The starting design was a 113-residue nanobody set against methylated-DNA--protein-cysteine methyltransferase from Alteromonadales. All structures and binding effects here were computational predictions, with no experimental measurement behind them. Numbering runs sequentially along each chain, without an antibody scheme.

Target: MNKNEKIQYIARLIPSGKVATYGQVADLAGFPNGARMVGRALAAAPEGSQIPWHRIINSQGKISLPKDSNAYREQMERLRSEGVIITNGKIKMSEYCWHPDSATLILSIPF

Starting nanobody: QVQLQESGGGLVQPGGSLRLSCAASGTGVSFPWTGWYRQAPGKERELVASIFNGIFIYYAESVEGRFTISRDNVKNTLYLQMNSLKPEDTAMYYCRDRVSGSWGQGTQVTVSS

Backbone model:
Amino acid sequence: MNKNEKIQYIARLIPSGKVATYGQVADLAGFPNGARMVGRALAAAPEGSQIPWHRIINSQGKISLPKDSNAYREQMERLRSEGVIITNGKIKMSEYCWHPDSATLILSIPF
Amino acid sequence: QVQLQESGGGLVQPGGSLRLSCAASGTGVSFPWTGWYRQAPGKERELVASIFNGIFIYYAESVEGRFTISRDNVKNTLYLQMNSLKPEDTAMYYCRDRVSGSWGQGTQVTVSS
């Protein structure tokens, strides 16, 4: 798999009701310090990938979109429908951050 | 339901420019993940340019440096500025809201001398 495909693979694994940061997705995909690569990989995603883009948030535990945008409301609604509590644009990461077993996950990435 | 309407296609000579517009209306308009696709006769529809989260941009290799995707959040309009057009850019161009899955009707771009 190329870089985008590895990142997209990891992003698809984020469970409903959990969130991950851009940096965490990059790290799990094997690209430390690659948070910007995640945004580009999502932009490049093939049609029908069904990537749970709404479960990816910034390192401050916040939705990255402008708060006055329809896109912000869409991400917030999707997260809330999955049981994620969002207060003043912030998510309690101690409760909602995804904590996979990194070694197991990295070994499962298709070659 | 999101309704999408493309405009700005036409006939242009090689090396010319066109600007495509995609106006969005209806309920559920969000535009966090939108893109331009094209389909030439006898070929599969391909992603040309995409914008995610308003700032992360992808271009197909065949158009990078020549095409520019942008959006106007106030008007809910997606744009594709196409410069240095080549005959191989001839296709029906579609916009898509990748979140809702909605497609526009398409606008024809024909590049020929």

The nanobody sat on a mostly helical surface. Its Trp33 and Phe52 lay against target Leu42 and Trp53, while its Phe56 and Tyr58 followed the helix from target Arg36 to Ala44. At the edges, CDR1 reached target Asn70 and Ala71, and the binder's Tyr37 and Arg96 held target Glu47. Each step applied swaps to the template, the best binder so far.

## Step 1: Positions 30 and 33

Serine 30 went to lysine and tryptophan 33 to tyrosine. The serine had grazed target Asn70, Ala71 and Glu74; the tryptophan had hydrogen-bonded to the Leu42 backbone and rested on Leu42, Ala45 and Trp53. The modelled interface improved, making this the template. Lys30 formed a salt bridge with target Asp68, Tyr33 kept all but the Ala45 contact, and binder residues 27, 28 and 97 gained hydrogen bonds. Either swap could have been responsible.

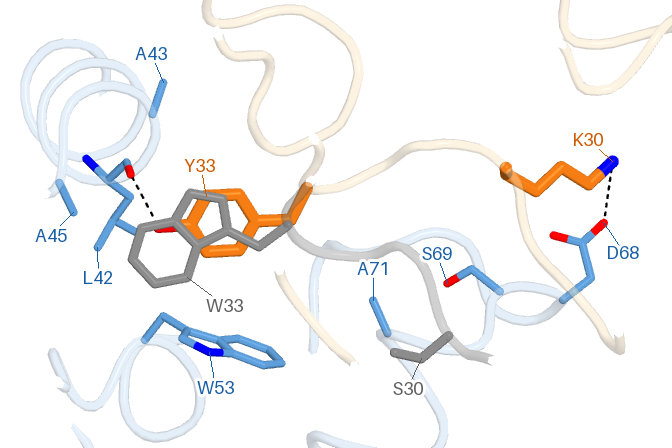
Tryptophan 33 to tyrosine and serine 30 to lysine, old side chains gray and new orange, with target residues including Leu42, Trp53 and Asp68 in blue. Here and below, any dashes link polar atoms that lie close in one sampled model; the discussion ignores those that don't recur across predictions.

## Step 2: Positions 28, 52 and 58

Glycine 28 became asparagine, phenylalanine 52 lysine, and tyrosine 58 glycine. Gly28 had shared a backbone hydrogen bond with target Asn70, Phe52 had nestled among Tyr22, Gly39, Leu42, Ala43 and Leu65, and Tyr58 had covered Ala43 and Ala44. Binding was predicted to be severely impaired, and no reliable pose emerged. Removing two rings from a largely nonpolar surface probably contributed.

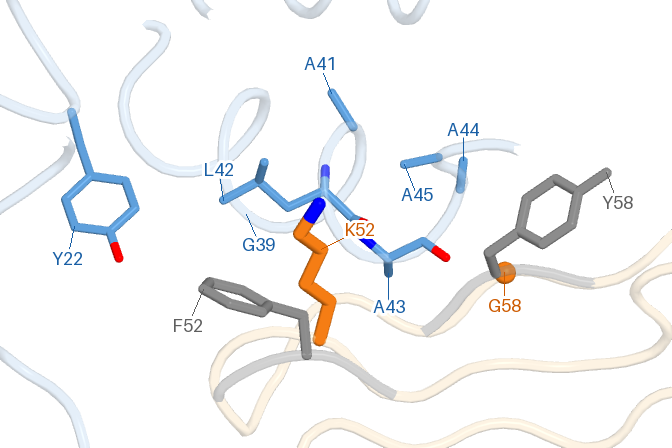
Phenylalanine 52 to lysine and tyrosine 58 to glycine, overlaid on the template's pose near target Leu42, Ala43 and Ala44.

## Step 3: Positions 50, 56 and 57

The swaps were serine 50 to methionine, phenylalanine 56 to aspartate, and isoleucine 57 to leucine. Ser50 had hydrogen-bonded to the target's Ala43 backbone, Phe56 had lain across Arg36, Gly39 and Arg40, and Ile57 had brushed Ala43. The variant scored far below the template and could not be placed confidently. Methionine lacks serine's hydroxyl, and aspartate, despite the nearby arginines, may have been a poor substitute for a flat ring.

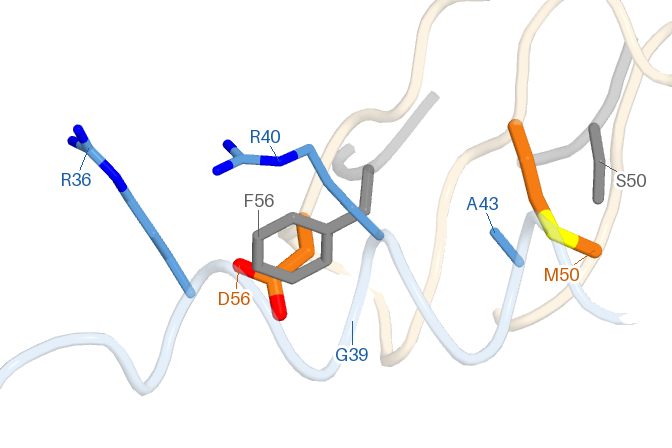
Phenylalanine 56 to aspartate and serine 50 to methionine beside target Arg36, Arg40 and Ala43.

## Step 4: Positions 51 and 55

Isoleucine 51, just touching target Ala43, went to tryptophan, and isoleucine 55, just touching Arg36, to glutamine. Predicted binding was essentially unchanged, so the template stayed. Trp51 remained marginal and Gln55 made no lasting contact, suggesting both were peripheral.

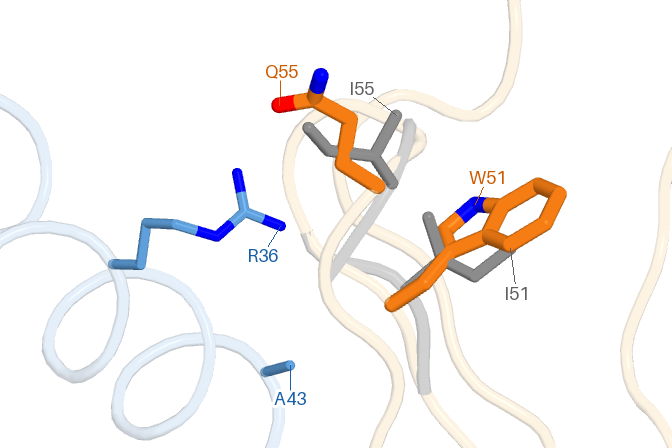
Isoleucine 51 to tryptophan and isoleucine 55 to glutamine near target Arg36 and Ala43.

## Step 5: Positions 52 and 58

Phenylalanine 52 became leucine and tyrosine 58 glycine, replacing the rings over target Leu42, Ala43 and Ala44. By the model, this variant was much less likely to bind, and its placement was uncertain. Keeping position 52 hydrophobic was apparently insufficient, at least with Tyr58 gone.

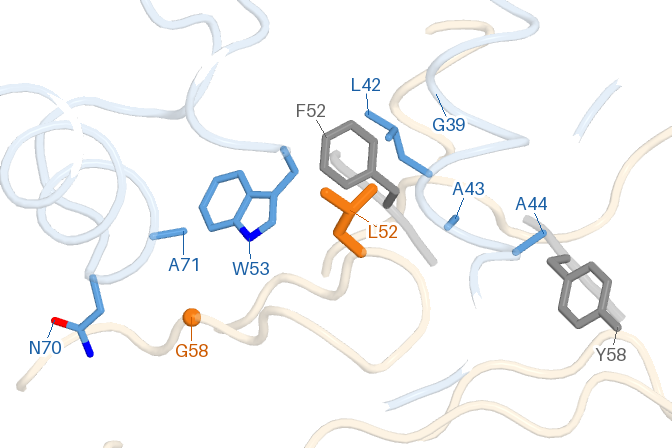
Phenylalanine 52 to leucine and tyrosine 58 to glycine near target Leu42, Ala43 and Ala44.

## Step 6: Positions 33 and 58

Tyrosine 33, on target Leu42 and Trp53, went to isoleucine, and tyrosine 58, on Ala43 and Ala44, to asparagine. The pair was expected to hurt badly and gave no dependable pose. Isoleucine cannot make tyrosine's side-chain hydrogen bond, and asparagine probably covered the alanines poorly.

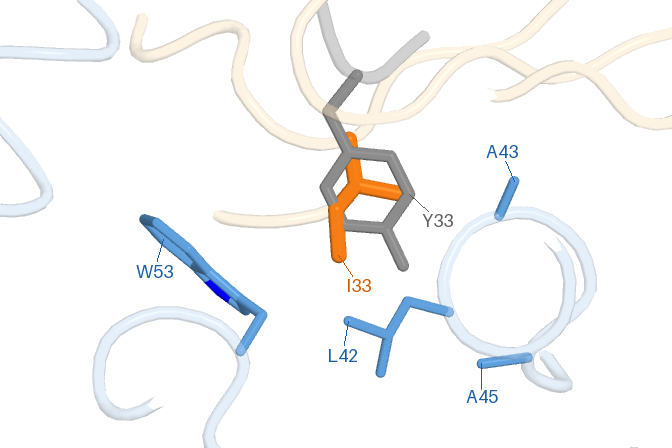
Tyrosine 33 to isoleucine beside target Leu42 and Trp53.

## Step 7: Positions 27, 28 and 98

Threonine 27 became serine, glycine 28 leucine, and arginine 98 serine. The first two had hydrogen-bonded through their backbones to target Arg73 and Asn70, and Arg98 had bonded to the backbone of Ala43 and Ala45. The modelled interface deteriorated sharply, leaving no trustworthy pose. Serine was probably too short to replace arginine, though leucine may also have strained CDR1.

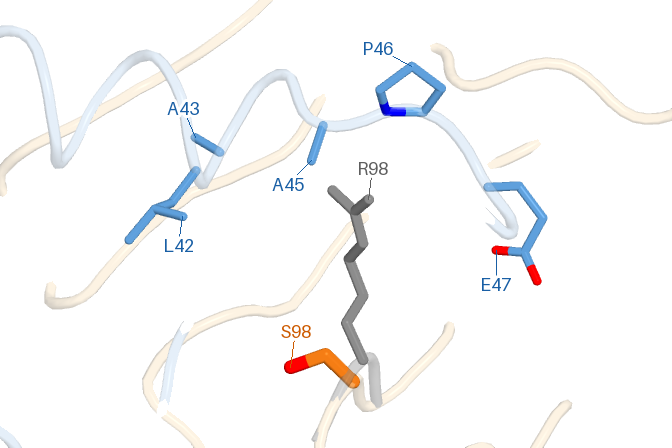
Arginine 98 to serine, overlaid on the template's pose near target Ala43 and Ala45.

## Step 8: Positions 33 and 52

Tyrosine 33 went to alanine and phenylalanine 52 to histidine; both rings had pressed on target Leu42. The result scored far below the template, without a settled pose. A methyl group and a smaller, polar ring likely left this hydrophobic patch underfilled.

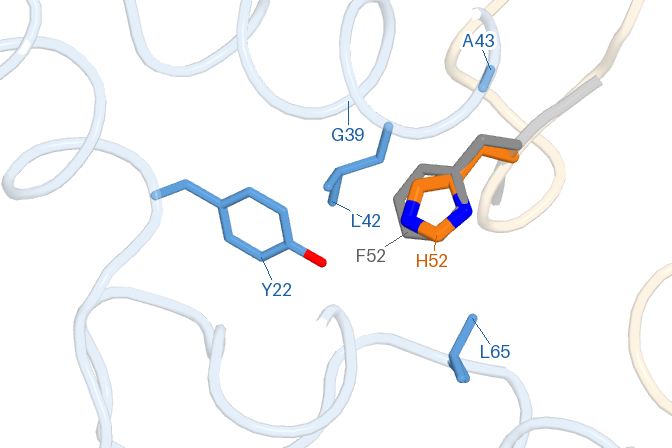
Phenylalanine 52 to histidine among target Tyr22, Leu42, Ala43 and Leu65.

## Step 9: Positions 30 and 32

Lysine 30, paired with target Asp68 and touching Ser69, became asparagine, and proline 32, resting on Ala71, became leucine. The swaps were predicted to improve binding and were carried forward. Asn30 lay against target Asn70 and Ala71, and Leu32 reached Trp53, Leu65 and Ala71. The binder's Val29 regained a backbone hydrogen bond to target Asn70 as residues 27 and 28 lost theirs. Fuller nonpolar packing plausibly outweighed the exposed salt bridge, although neither swap was tested alone.

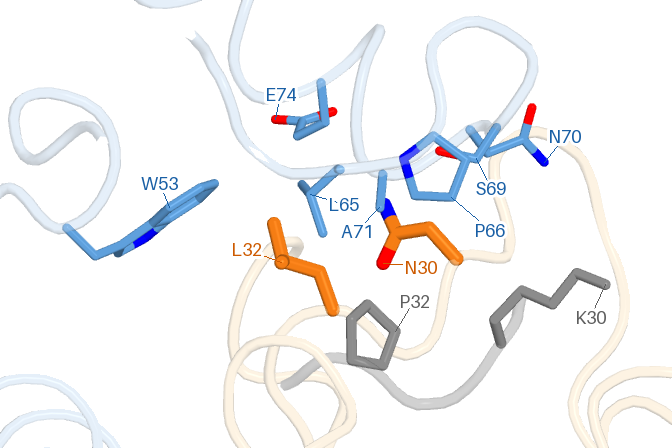
Proline 32 to leucine and lysine 30 to asparagine near target Trp53, Leu65, Asn70 and Ala71.

## Step 10: Positions 33, 53 and 57

Tyrosine 33 went to valine, asparagine 53 to methionine, and isoleucine 57 to tyrosine. Tyr33 had held target Leu42 and Trp53; Asn53 had only skimmed Tyr22, Ser64 and Leu65, and Ile57 only Ala43. Binding was predicted to be greatly impaired. Met53 reached target Trp53 and Leu65, but Val33 merely grazed Ala71, and the binder's Leu32 left target Trp53. Losing the tyrosine may have unseated CDR1.

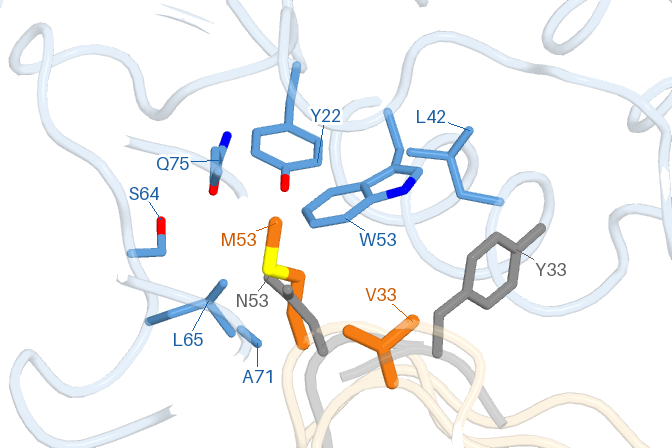
Asparagine 53 to methionine and tyrosine 33 to valine near target Leu42, Trp53 and Leu65.

## Step 11: Positions 50, 52 and 56

Serine 50 became tryptophan, phenylalanine 52 tyrosine, and phenylalanine 56 leucine. Their target partners had been, respectively, the Ala43 backbone; Gly39, Leu42, Ala43 and Trp53; and Arg36, Gly39 and Arg40. The model found binding much less likely and offered no credible pose. Tryptophan's bulk in a serine's place was one suspect, and an extra hydroxyl in the nonpolar patch another.

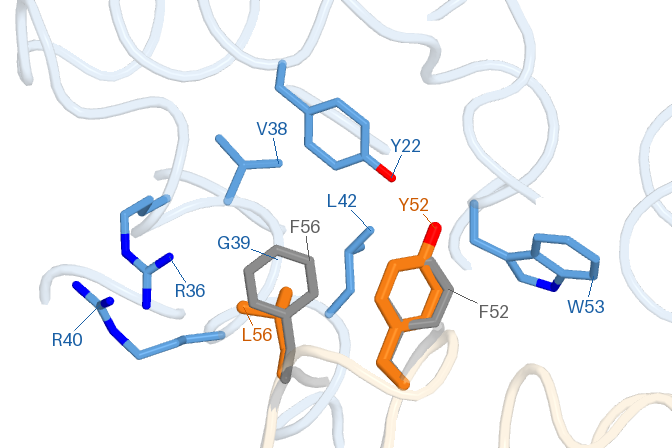
Phenylalanine 52 to tyrosine and phenylalanine 56 to leucine, overlaid on the template's pose near target Gly39, Arg40 and Leu42.

## Step 12: Positions 56 and 96

Phenylalanine 56, across target Arg36, Gly39 and Arg40, went to tyrosine, and arginine 96, salt-bridged to Glu47, to lysine. The variant scored about level with the template and was not adopted. Both new residues kept those contacts, presumably because ring and charge were conserved.

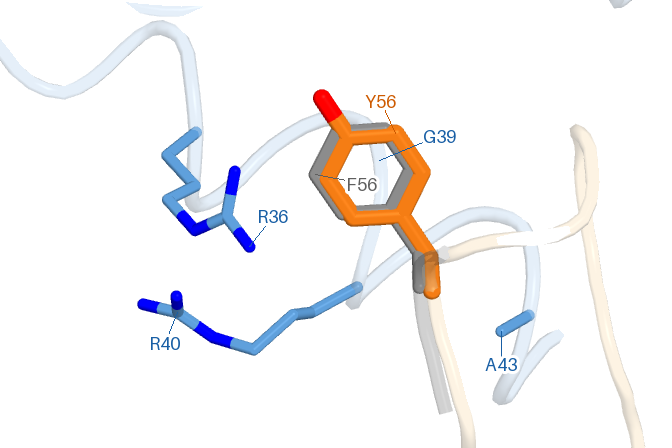
Phenylalanine 56 to tyrosine beside target Arg36, Gly39 and Arg40.

## Step 13: Positions 52 and 56

Phenylalanine 52 became lysine and phenylalanine 56 tyrosine. The former had sat against target Leu42, Ala43 and Trp53, the latter along Arg36 to Arg40. This was expected to hurt severely, and the pose became unreliable. Since Tyr56 had just been tolerated, the likely cause was lysine's charge in a hydrophobic site.

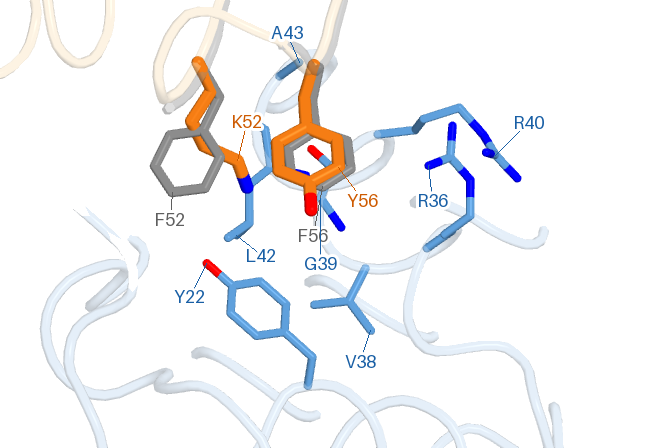
Phenylalanine 52 to lysine and phenylalanine 56 to tyrosine, overlaid on the template's pose near target Arg40, Leu42 and Ala43.

## Step 14: Positions 29 and 98

Valine 29, whose backbone bonded to target Asn70, went to glutamate, and arginine 98, bonded to the Ala43 and Ala45 backbone, to glycine. The modelled interface deteriorated drastically, with no convincing placement. As in step 7, losing arginine's hydrogen bonds may have mattered, but CDR1 had again changed too.

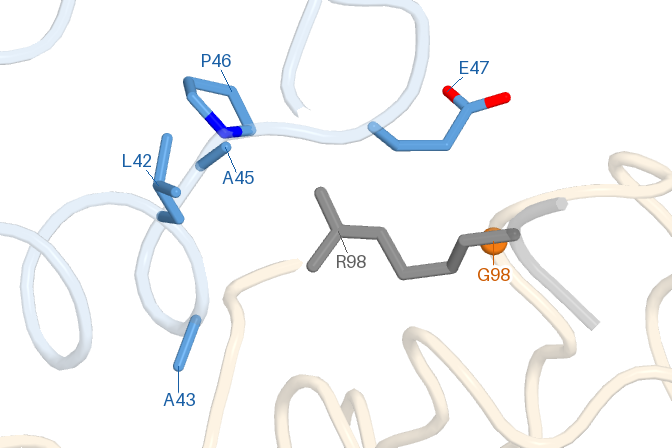
Arginine 98 to glycine near target Ala43 and Ala45.

## Step 15: Positions 31, 34 and 56

Phenylalanine 31 became glycine, threonine 34 valine, and phenylalanine 56 tyrosine. Only Phe56 had steadily touched the target, at Arg36, Gly39 and Arg40. The combination was expected to help and became the template. Tyr56 kept target Gly39 and Arg40, the binder's Asn53 settled against target Leu65, and Gly31 and Val34 stayed out of contact. These contacts hardly explained the gain; CDR1's shape may have benefited indirectly.

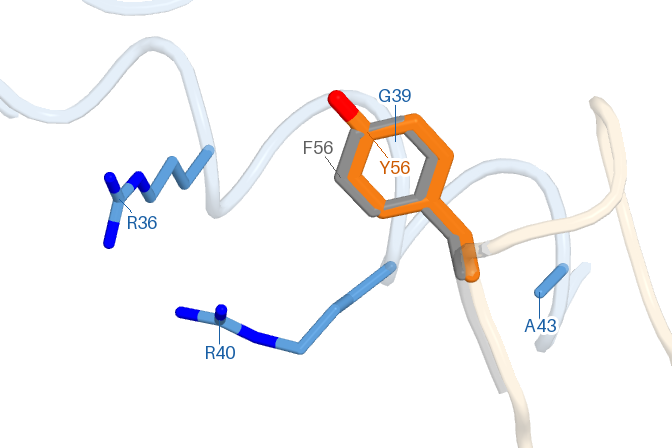
Phenylalanine 56 to tyrosine with target Arg36, Gly39, Arg40 and Ala43.

## Step 16: Positions 53 and 58

Asparagine 53, now hydrogen-bonded to target Tyr22 and touching Leu65, went to leucine, and tyrosine 58, over Ala43 and Ala44, to phenylalanine. The variant scored far below the template. Phe58 kept its contacts, while Leu53 traded the hydrogen bond for packing on target Trp53, Leu65 and Ala71. CDR1 lost contacts with target Trp53, Asn70 and Ala71, so leucine may have crowded it aside, as methionine perhaps had in step 10.

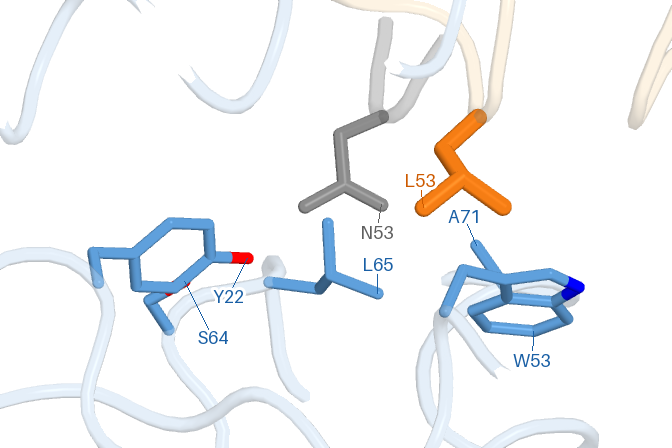
Asparagine 53 to leucine among target Tyr22, Trp53, Leu65 and Ala71.

## Step 17: Positions 29, 53 and 99

Valine 29 became alanine, asparagine 53 aspartate, and valine 99 isoleucine. Val29 had bonded to target Asn70, Asn53 to Tyr22, and Val99 had leaned on Trp53 and Glu74. Predicted binding was heavily impaired. Ile99 kept its packing and added a backbone hydrogen bond to target Arg78, but Ala29 and Asp53 made only glancing contacts. Their two lost hydrogen bonds probably counted for more.

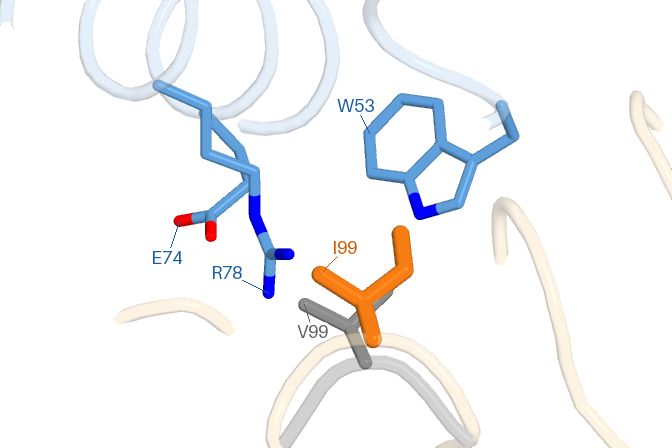
Valine 99 to isoleucine beside target Trp53, Glu74 and Arg78.

## What the target wanted

The best design came from step 15 and scored far above the start, with a confidently predicted interface. It carried Asn30, Gly31, Leu32, Tyr33, Val34 and Tyr56.

Final nanobody: QVQLQESGGGLVQPGGSLRLSCAASGTGVNGLYVGWYRQAPGKERELVASIFNGIYIYYAESVEGRFTISRDNVKNTLYLQMNSLKPEDTAMYYCRDRVSGSWGQGTQVTVSS

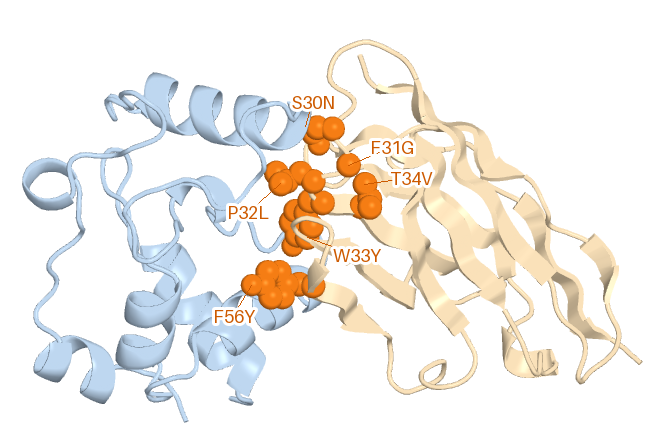
The whole final complex, target pale blue and binder pale orange, with side chains that differ from the start as orange spheres.

The predictions favored an aromatic core on target Leu42, Ala43 and Trp53: a hydrogen-bonding ring at binder position 33 and phenylalanine at 52, supported by Leu32 and Val99. Along the target helix they favored phenylalanine or tyrosine at 56 and tyrosine at 58.

Around that core, the preferred binders kept Ser50 and Arg98 bonded to the target backbone, Asn53 beside target Tyr22, and the CDR1 backbone against target Asn70. Target Glu47 took a hydrogen bond from binder Tyr37 and accepted either arginine or lysine at 96. Binder positions 51 and 55 appeared permissive.

The predictions argued against replacing Phe52, especially with a charge, and against nonaromatic residues at 33, 56 or 58, bulk at 50, hydrophobic or acidic residues at 53, and shortening Arg98. Because swaps always came in groups, each single-position preference remained an inference.